Designing a minibinder against a tryparedoxin-like protein

The target is a tryparedoxin-like protein from Eleutherozoa, or possibly one domain of it.

Target sequence: MSDSMVALLGPTLEGQGGASVDTQTLIGDDKYVGLYFSAHWCPPCRAFTPKLAEFYKKFKAKPEKKDQFEIVFISSDQDEAQCKEYFAEMPWLMLPFADRAKKGELGKKFGVSGIPTLIILKSTNGEIVNRQGREAVMVDPEGEDFPWTN

Starting binder sequence: GEEERRRAEREAKEILRYLAEKKGLNVENVKNPEELQKFFDEIYEYYEKYPEEFSREEKEAYDKLEKLVSKWMYDDEEKAFRAFKEFLRSN

Predicted starting complex, target first:
Amino acid sequence: MSDSMVALLGPTLEGQGGASVDTQTLIGDDKYVGLYFSAHWCPPCRAFTPKLAEFYKKFKAKPEKKDQFEIVFISSDQDEAQCKEYFAEMPWLMLPFADRAKKGELGKKFGVSGIPTLIILKSTNGEIVNRQGREAVMVDPEGEDFPWTN
Amino acid sequence: GEEERRRAEREAKEILRYLAEKKGLNVENVKNPEELQKFFDEIYEYYEKYPEEFSREEKEAYDKLEKLVSKWMYDDEEKAFRAFKEFLRSN
Repeated sequence: MSDSMVALLGPTLEGQGGASVDTQTLIGDDKYVGLYFSAHWCPPCRAFTPKLAEFYKKFKAKPEKKDQFEIVFISSDQDEAQCKEYFAEMPWLMLPFADRAKKGELGKKFGVSGIPTLIILKSTNGEIVNRQGREAVMVDPEGEDFPWTN
Repeated sequence: GEEERRRAEREAKEILRYLAEKKGLNVENVKNPEELQKFFDEIYEYYEKYPEEFSREEKEAYDKLEKLVSKWMYDDEEKAFRAFKEFLRSN
């Protein structure tokens, strides 16, 4: 594998309540990871996050699909308190806020030039499945064509 | 190219002013980043609540506005606010 989720995101991610989640658990055949670049101060982000949360909850409610997708929030918030306040609205995982270097590296690697941005990756090698996951969620809110391979 | 970008910006500005008027908001009253947040929150709420009130052309203009705002909002709230003010003053 060229760039697995552990190589891209580090060994540990954060869940709700400060839970520690091993990044290895996201890796597997037919598993995808959405990198969600967002910030609480950003109005289009606040408009999109509830829609992404609704999509995610519907997706996870389907037993045959729930293990195929995970979202990792990558915060552009200015401090950890704002980041955590925003994350409380999200049912998925986040890159630990302290890892500002990794946040910057991911932004450059994937060419992120605006937020919100959702990029869909294969979990095993970091191959980009779709760079416009926000648009995909908006036009396919039930995920019928997930993972939106181009 | 550059002409297409300027046309998209004009269309985005027109739909923004239209939406602001419909909500009773004045774009000139946005004086800081916090007010910018509230302003766009109301704009987006209105557009999304009443999608059948907009023509195809207006929806296309809104998409251009949304893409532009997303680019302003990348990493620095103060830079986003200054980009908004410059957008209002251009052309």

The interfaces described here are generated by a model, and every effect on binding is predicted from them rather than measured.

1. What does E77A, at the start of the binder's fourth helix, do to the starting design? The predicted effect is neutral, so the replacement is not kept. Alanine lies against target W41 just as glutamate did, which suggests that this contact needs no negative charge. Binder A80 also comes to touch W41, and binder Y74 reaches target I115, without a net benefit.

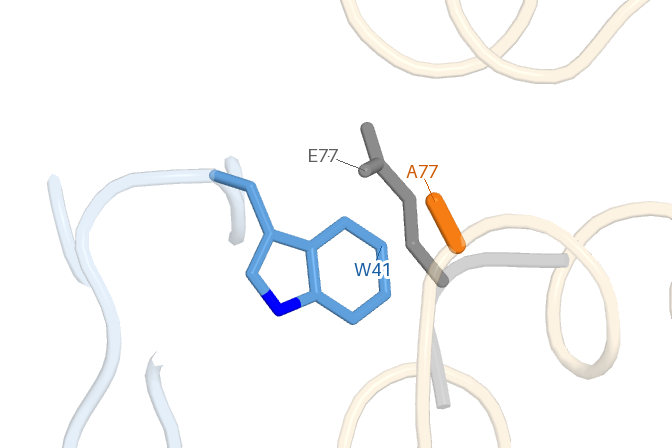
E77A beside target W41, with the old side chain in gray, the new one in orange and target residues in blue. Dashes in these pictures mark polar contacts in a single prediction; a bond that most other predictions lack is treated as absent in the text.

2. How does E77P fare at the same position? By the model, it is more likely to bind, and it becomes the best design so far. Proline keeps the contact with target W41 and adds one with target Q78. Its nonpolar ring suits a tryptophan surface, and proline is often comfortable at the beginning of a helix, where its rigidity may steady the approach to the target.

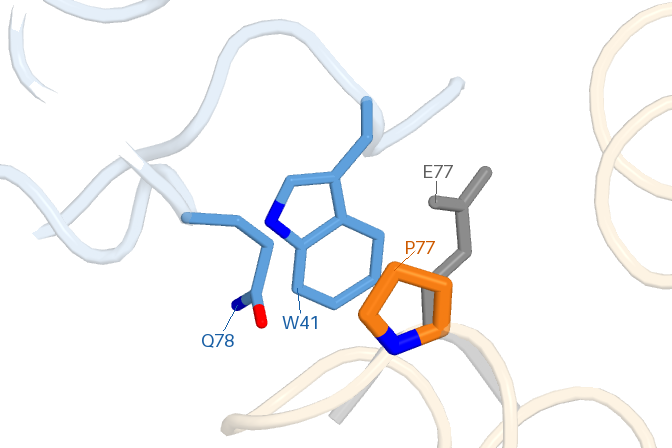
E77P with target W41 and Q78.

3. What follows from M73S, in the binder's third helix? The predicted effect is negative, and methionine stays. M73 spreads across target W41, C42, P43 and P44. Serine still meets W41 and C42 and now touches target I115, but it leaves both prolines. Binder Q37 also loses P43, and binder Y74 loses a hydrogen bond to the backbone of target V112. A small polar group is probably a poor cover for this nonpolar patch.

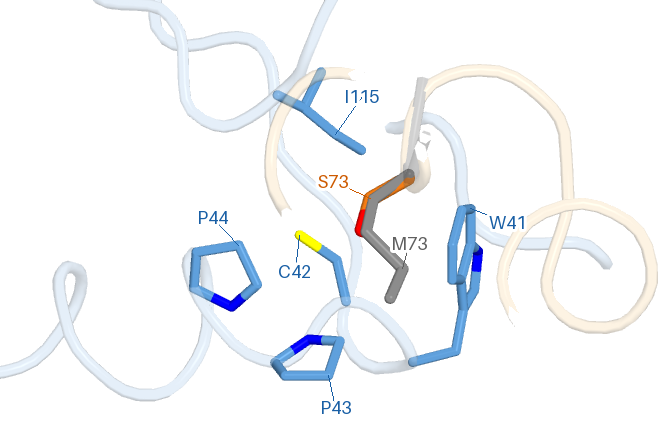
M73S with target W41, C42, P43, P44 and I115.

4. Does Q37I, in the binder's second helix, change the prediction? It leaves it about level and is not carried forward. Isoleucine rests on target W41 and P43, as glutamine did, and binder D41 gains a contact with P43. The glutamine's amide thus appears dispensable here, although a nonpolar side chain of similar size brings no advantage.

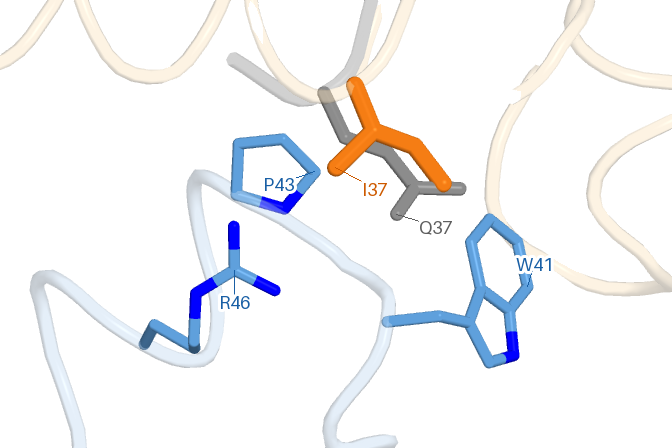
Q37I with target W41, P43 and R46.

5. What happens with L36Y, one position earlier? The model makes this design far less likely to bind, so leucine remains. Neither side chain touches the target consistently, and the contacts do not explain the drop. One possibility is that the larger ring disturbs the way the binder's own helices fit together.

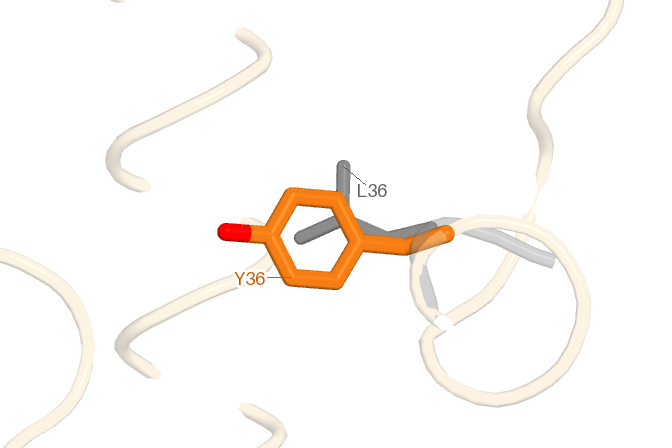
L36Y, with no target residue near enough to be drawn.

6. How does the model respond to Y74F, in the third helix? It finds essentially no difference, and tyrosine is retained. Both rings lie along target V112, S113 and G114. Phenylalanine lacks the hydroxyl and gives up the hydrogen bond to the V112 backbone, so the ring's fit against this loop seems to matter more than that bond.

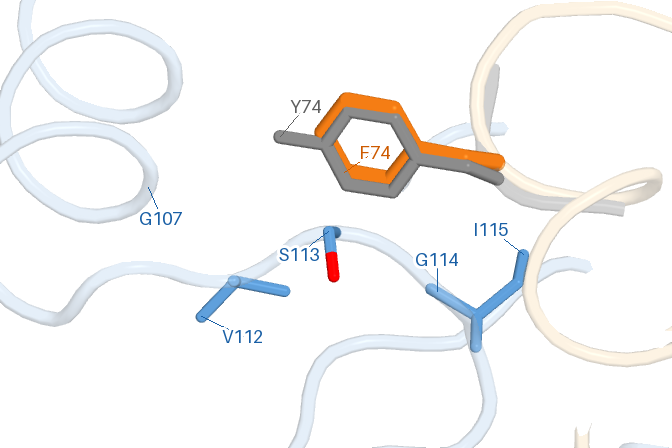
Y74F with target G107 and the stretch from V112 to I115.

7. What is the result of Q37W, in the second helix? The predicted effect is strongly negative, and the replacement is dropped. Tryptophan keeps glutamine's contacts with target W41 and P43, and the position gains hydrogen bonds to the W41 backbone and, through its own backbone, to target R46. These contacts do not account for the loss. Since isoleucine was tolerated, the bulky ring may simply be hard to accommodate.

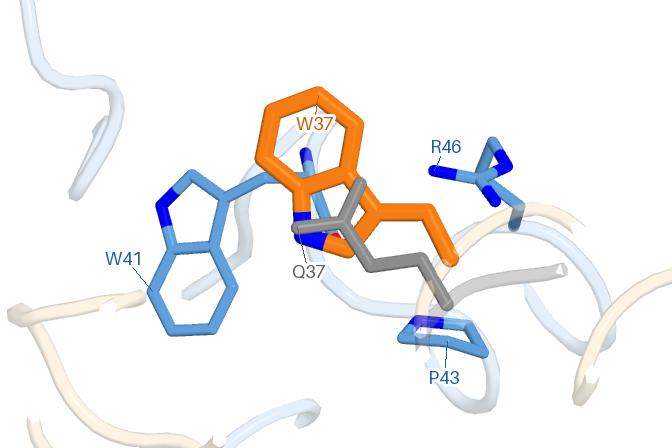
Q37W with target W41, P43 and R46.

8. Where does D76H, in the loop between the third and fourth helices, leave the design? It is about as likely to bind as before, by the model, and aspartate stays. D76 only grazes target W41 and Q78. Histidine forms a hydrogen bond to Q78, while binder Q37 loses touch with target P43. The gain and loss may offset each other, or both may count for little.

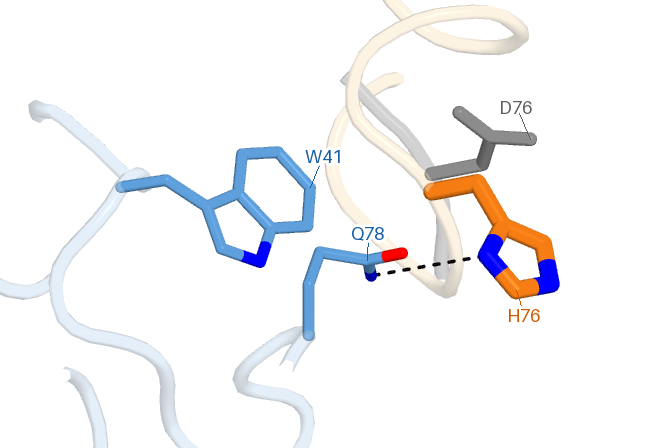
D76H with target W41 and Q78.

9. What comes of V69G, in the third helix? Binding becomes much less likely in the model, so valine is kept. V69 sits against target P44, whereas glycine has no side chain to offer and makes no lasting contact. The loss of nonpolar cover on the proline is a likely cause, and glycine's flexibility may also weaken the helix.

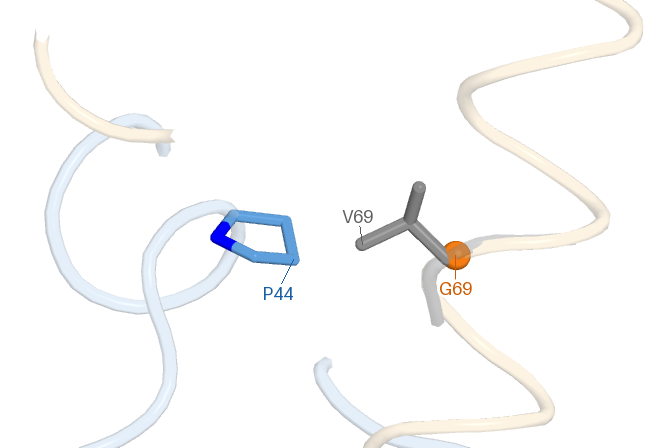
V69G with target P44.

10. What about S70V, at the neighboring position? The predicted effect is positive, and the best design so far now carries E77P/S70V. Serine's side chain formed a hydrogen bond to the backbone of target I115. Valine gives that up, preserves the bond between the two backbones, and settles against target P44, G114 and I115. Filling this largely nonpolar spot appears to be worth more than the hydroxyl's bond.

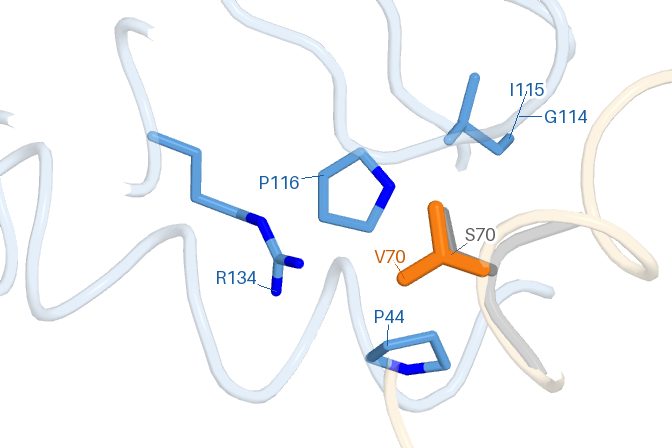
S70V with target P44, G114, I115, P116 and R134.

11. With V70 in place, how does M73S behave? The design is less likely to bind, by the model, and M73 is again retained. Serine holds on to target W41 and C42 but abandons P43 and P44. It forms a backbone-to-backbone hydrogen bond with target I115, and the backbone of binder D75 bonds to target Q78. Neither seems to make up for methionine's reach across the prolines.

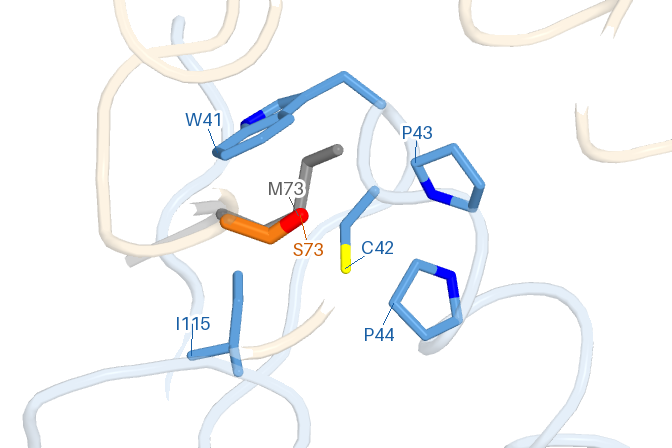
M73S with target W41, C42, P43, P44 and I115.

12. What does D76N do in the loop? Its predicted effect is negative and large, so it is set aside. Aspartate's light touch on target W41 and Q78 disappears, and the binder shifts. Binder E48 trades its salt bridge with target K51 for one with target R134, binder V69 moves from target P44 to P43, binder E66 meets P44, and binder Q37 leaves W41. Histidine was tolerated here, so losing the charge is not a sufficient explanation, and the cause of the shift is unclear.

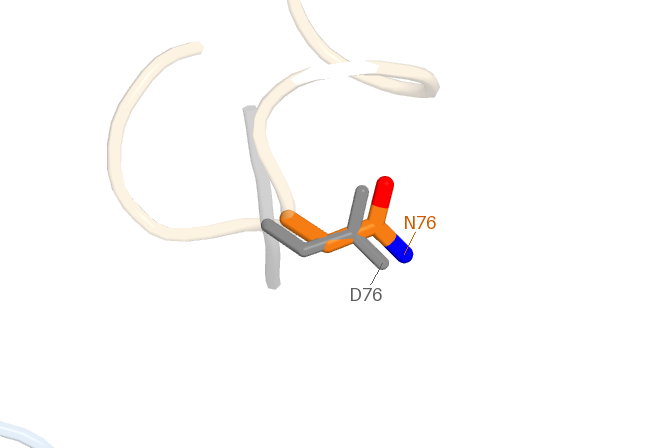
D76N, with the old binder overlaid on the new pose and no target residue near enough to be drawn.

13. How does Q37V turn out in the second helix? The model rates it far less likely to bind, and glutamine remains. Q37 rests on target W41, but the shorter valine has no stable contact with the target. Together with the isoleucine and tryptophan trials, this suggests a need for enough length to reach W41 without too much bulk, though those trials predate V70.

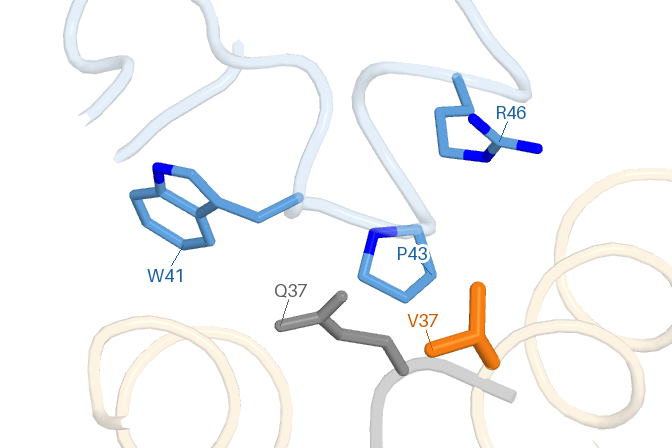
Q37V with target W41, P43 and R46.

14. What is the effect of E66K, in the third helix? It is predicted to be negative, and lysine is not adopted. E66 forms a salt bridge with target R134, while lysine finds no regular partner and would be expected to repel the arginine. Binder V70 also loses its backbone hydrogen bond with target I115. A new contact between binder A80 and target W41 evidently does not compensate.

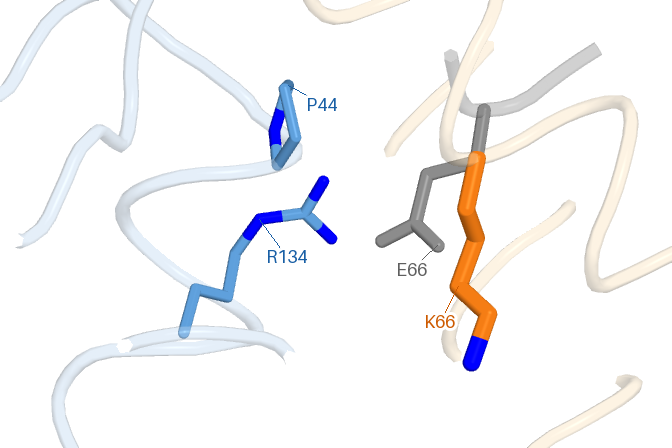
E66K with target P44 and R134.

15. What happens when P77T alters the start of the fourth helix? The predicted effect is severely negative, and proline stays. P77 lies against target W41 and Q78, but with threonine the model cannot place the binder reliably, so no new contacts can be read. Glutamate and alanine both allowed docking in earlier designs, so the absence of proline may not be the whole story. Threonine's branched shape could be awkward here.

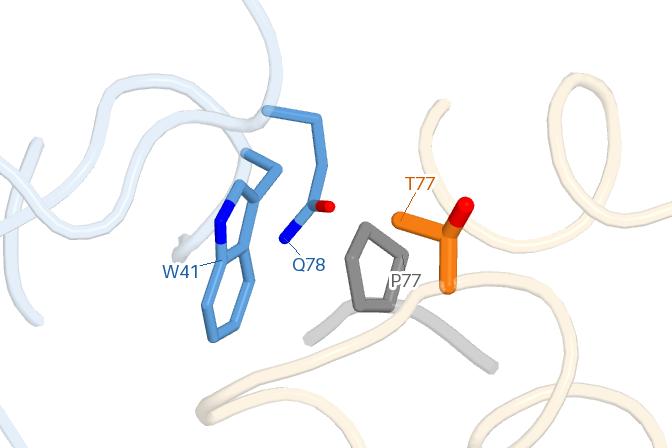
P77T with target W41 and Q78.

16. How does E48I, in the second helix, compare with the best design so far? It is much less likely to bind, by the model, and is discarded. E48 pairs with target K51 in a salt bridge that isoleucine cannot form, and the altered binder has no dependable docked position. The charge pair may help to anchor this end of the helix.

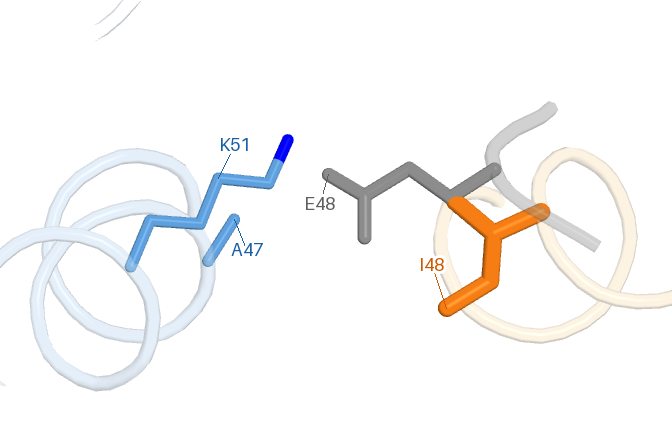
E48I with target A47 and K51.

17. What does D41M bring to the same helix? The predicted chance of binding falls sharply, so aspartate is kept. Binder D41 forms a salt bridge with target R46, whereas methionine lies against target H40, W41 and Q82 in a shifted pose. Binder Q37 now hydrogen-bonds with target Q78 and D79. Meanwhile binder F40 leaves target P43, binder Y44 leaves target P44, and the bridge from binder E48 to target K51 breaks. The pairing with R46 probably helps to hold the helix in register.

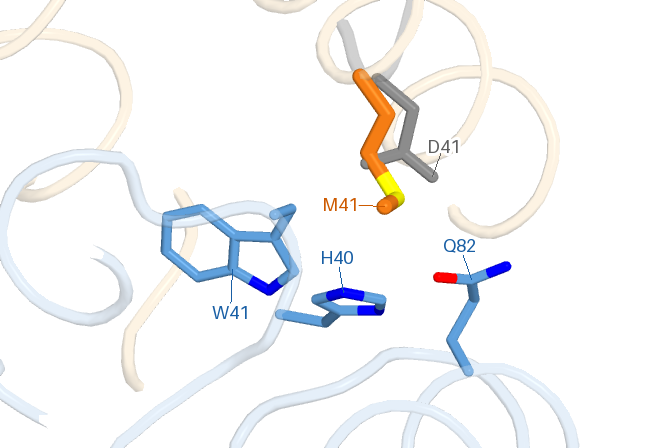
D41M with target H40, W41 and Q82, the old binder overlaid on the new pose.

18. How does E66D play out in the third helix? By the model, the design is more likely to bind, and the replacement is kept. Aspartate preserves the salt bridge with target R134, while binder Y44 exchanges its contact with target P43 for one with target A47. The shorter acid may hold the bridge with less freedom of movement or let the helices settle differently, but the contacts do not decide between these ideas.

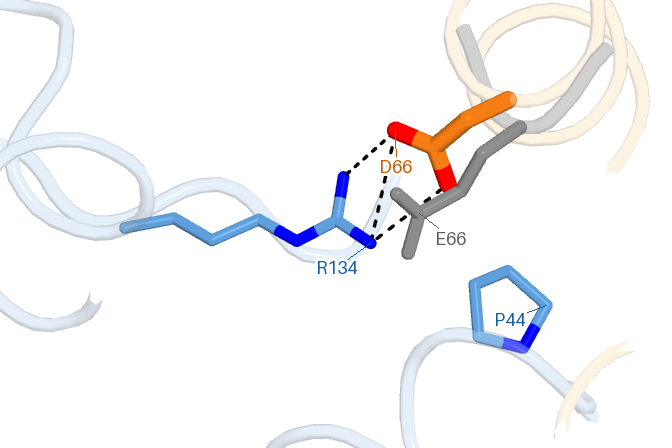
E66D with target P44 and R134.

The best design overall carries E66D/S70V/E77P. By the model, it is far more likely to bind than the starting design, and its interface is predicted with confidence.

Final binder sequence: GEEERRRAEREAKEILRYLAEKKGLNVENVKNPEELQKFFDEIYEYYEKYPEEFSREEKEAYDKLDKLVVKWMYDDPEKAFRAFKEFLRSN

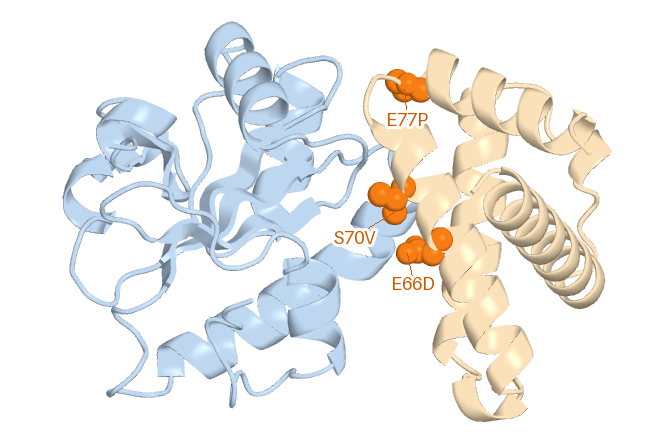
The whole final complex, with the target in pale blue, the binder in pale orange and the side chains that differ from the start as orange spheres.

The predictions favor a binder that covers the target's W41, C42, P43 and P44 with well-fitted, mostly nonpolar side chains. A long one such as M73 spans the patch, V69 covers P44, and V70 joins P44 to G114 and I115 while keeping a backbone hydrogen bond with I115. Proline is the preferred residue of those tried at binder position 77, against target W41 and Q78, and position 37 takes glutamine or isoleucine beside W41. Either tyrosine or phenylalanine at position 74 suits target V112 to G114. Binder F40 and Y44 also lie on the target's prolines, though neither was varied.

Around this center, the predictions favor acids facing the target's positive charges: binder D41 with R46, E48 with K51, and position 66 with R134, where aspartate is preferred to glutamate. They weigh against removing or reversing those charges, shrinking M73 or V69, and placing valine or tryptophan at 37 or threonine at 77. They also disfavor L36Y and D76N, at binder positions that make little or no contact with the target.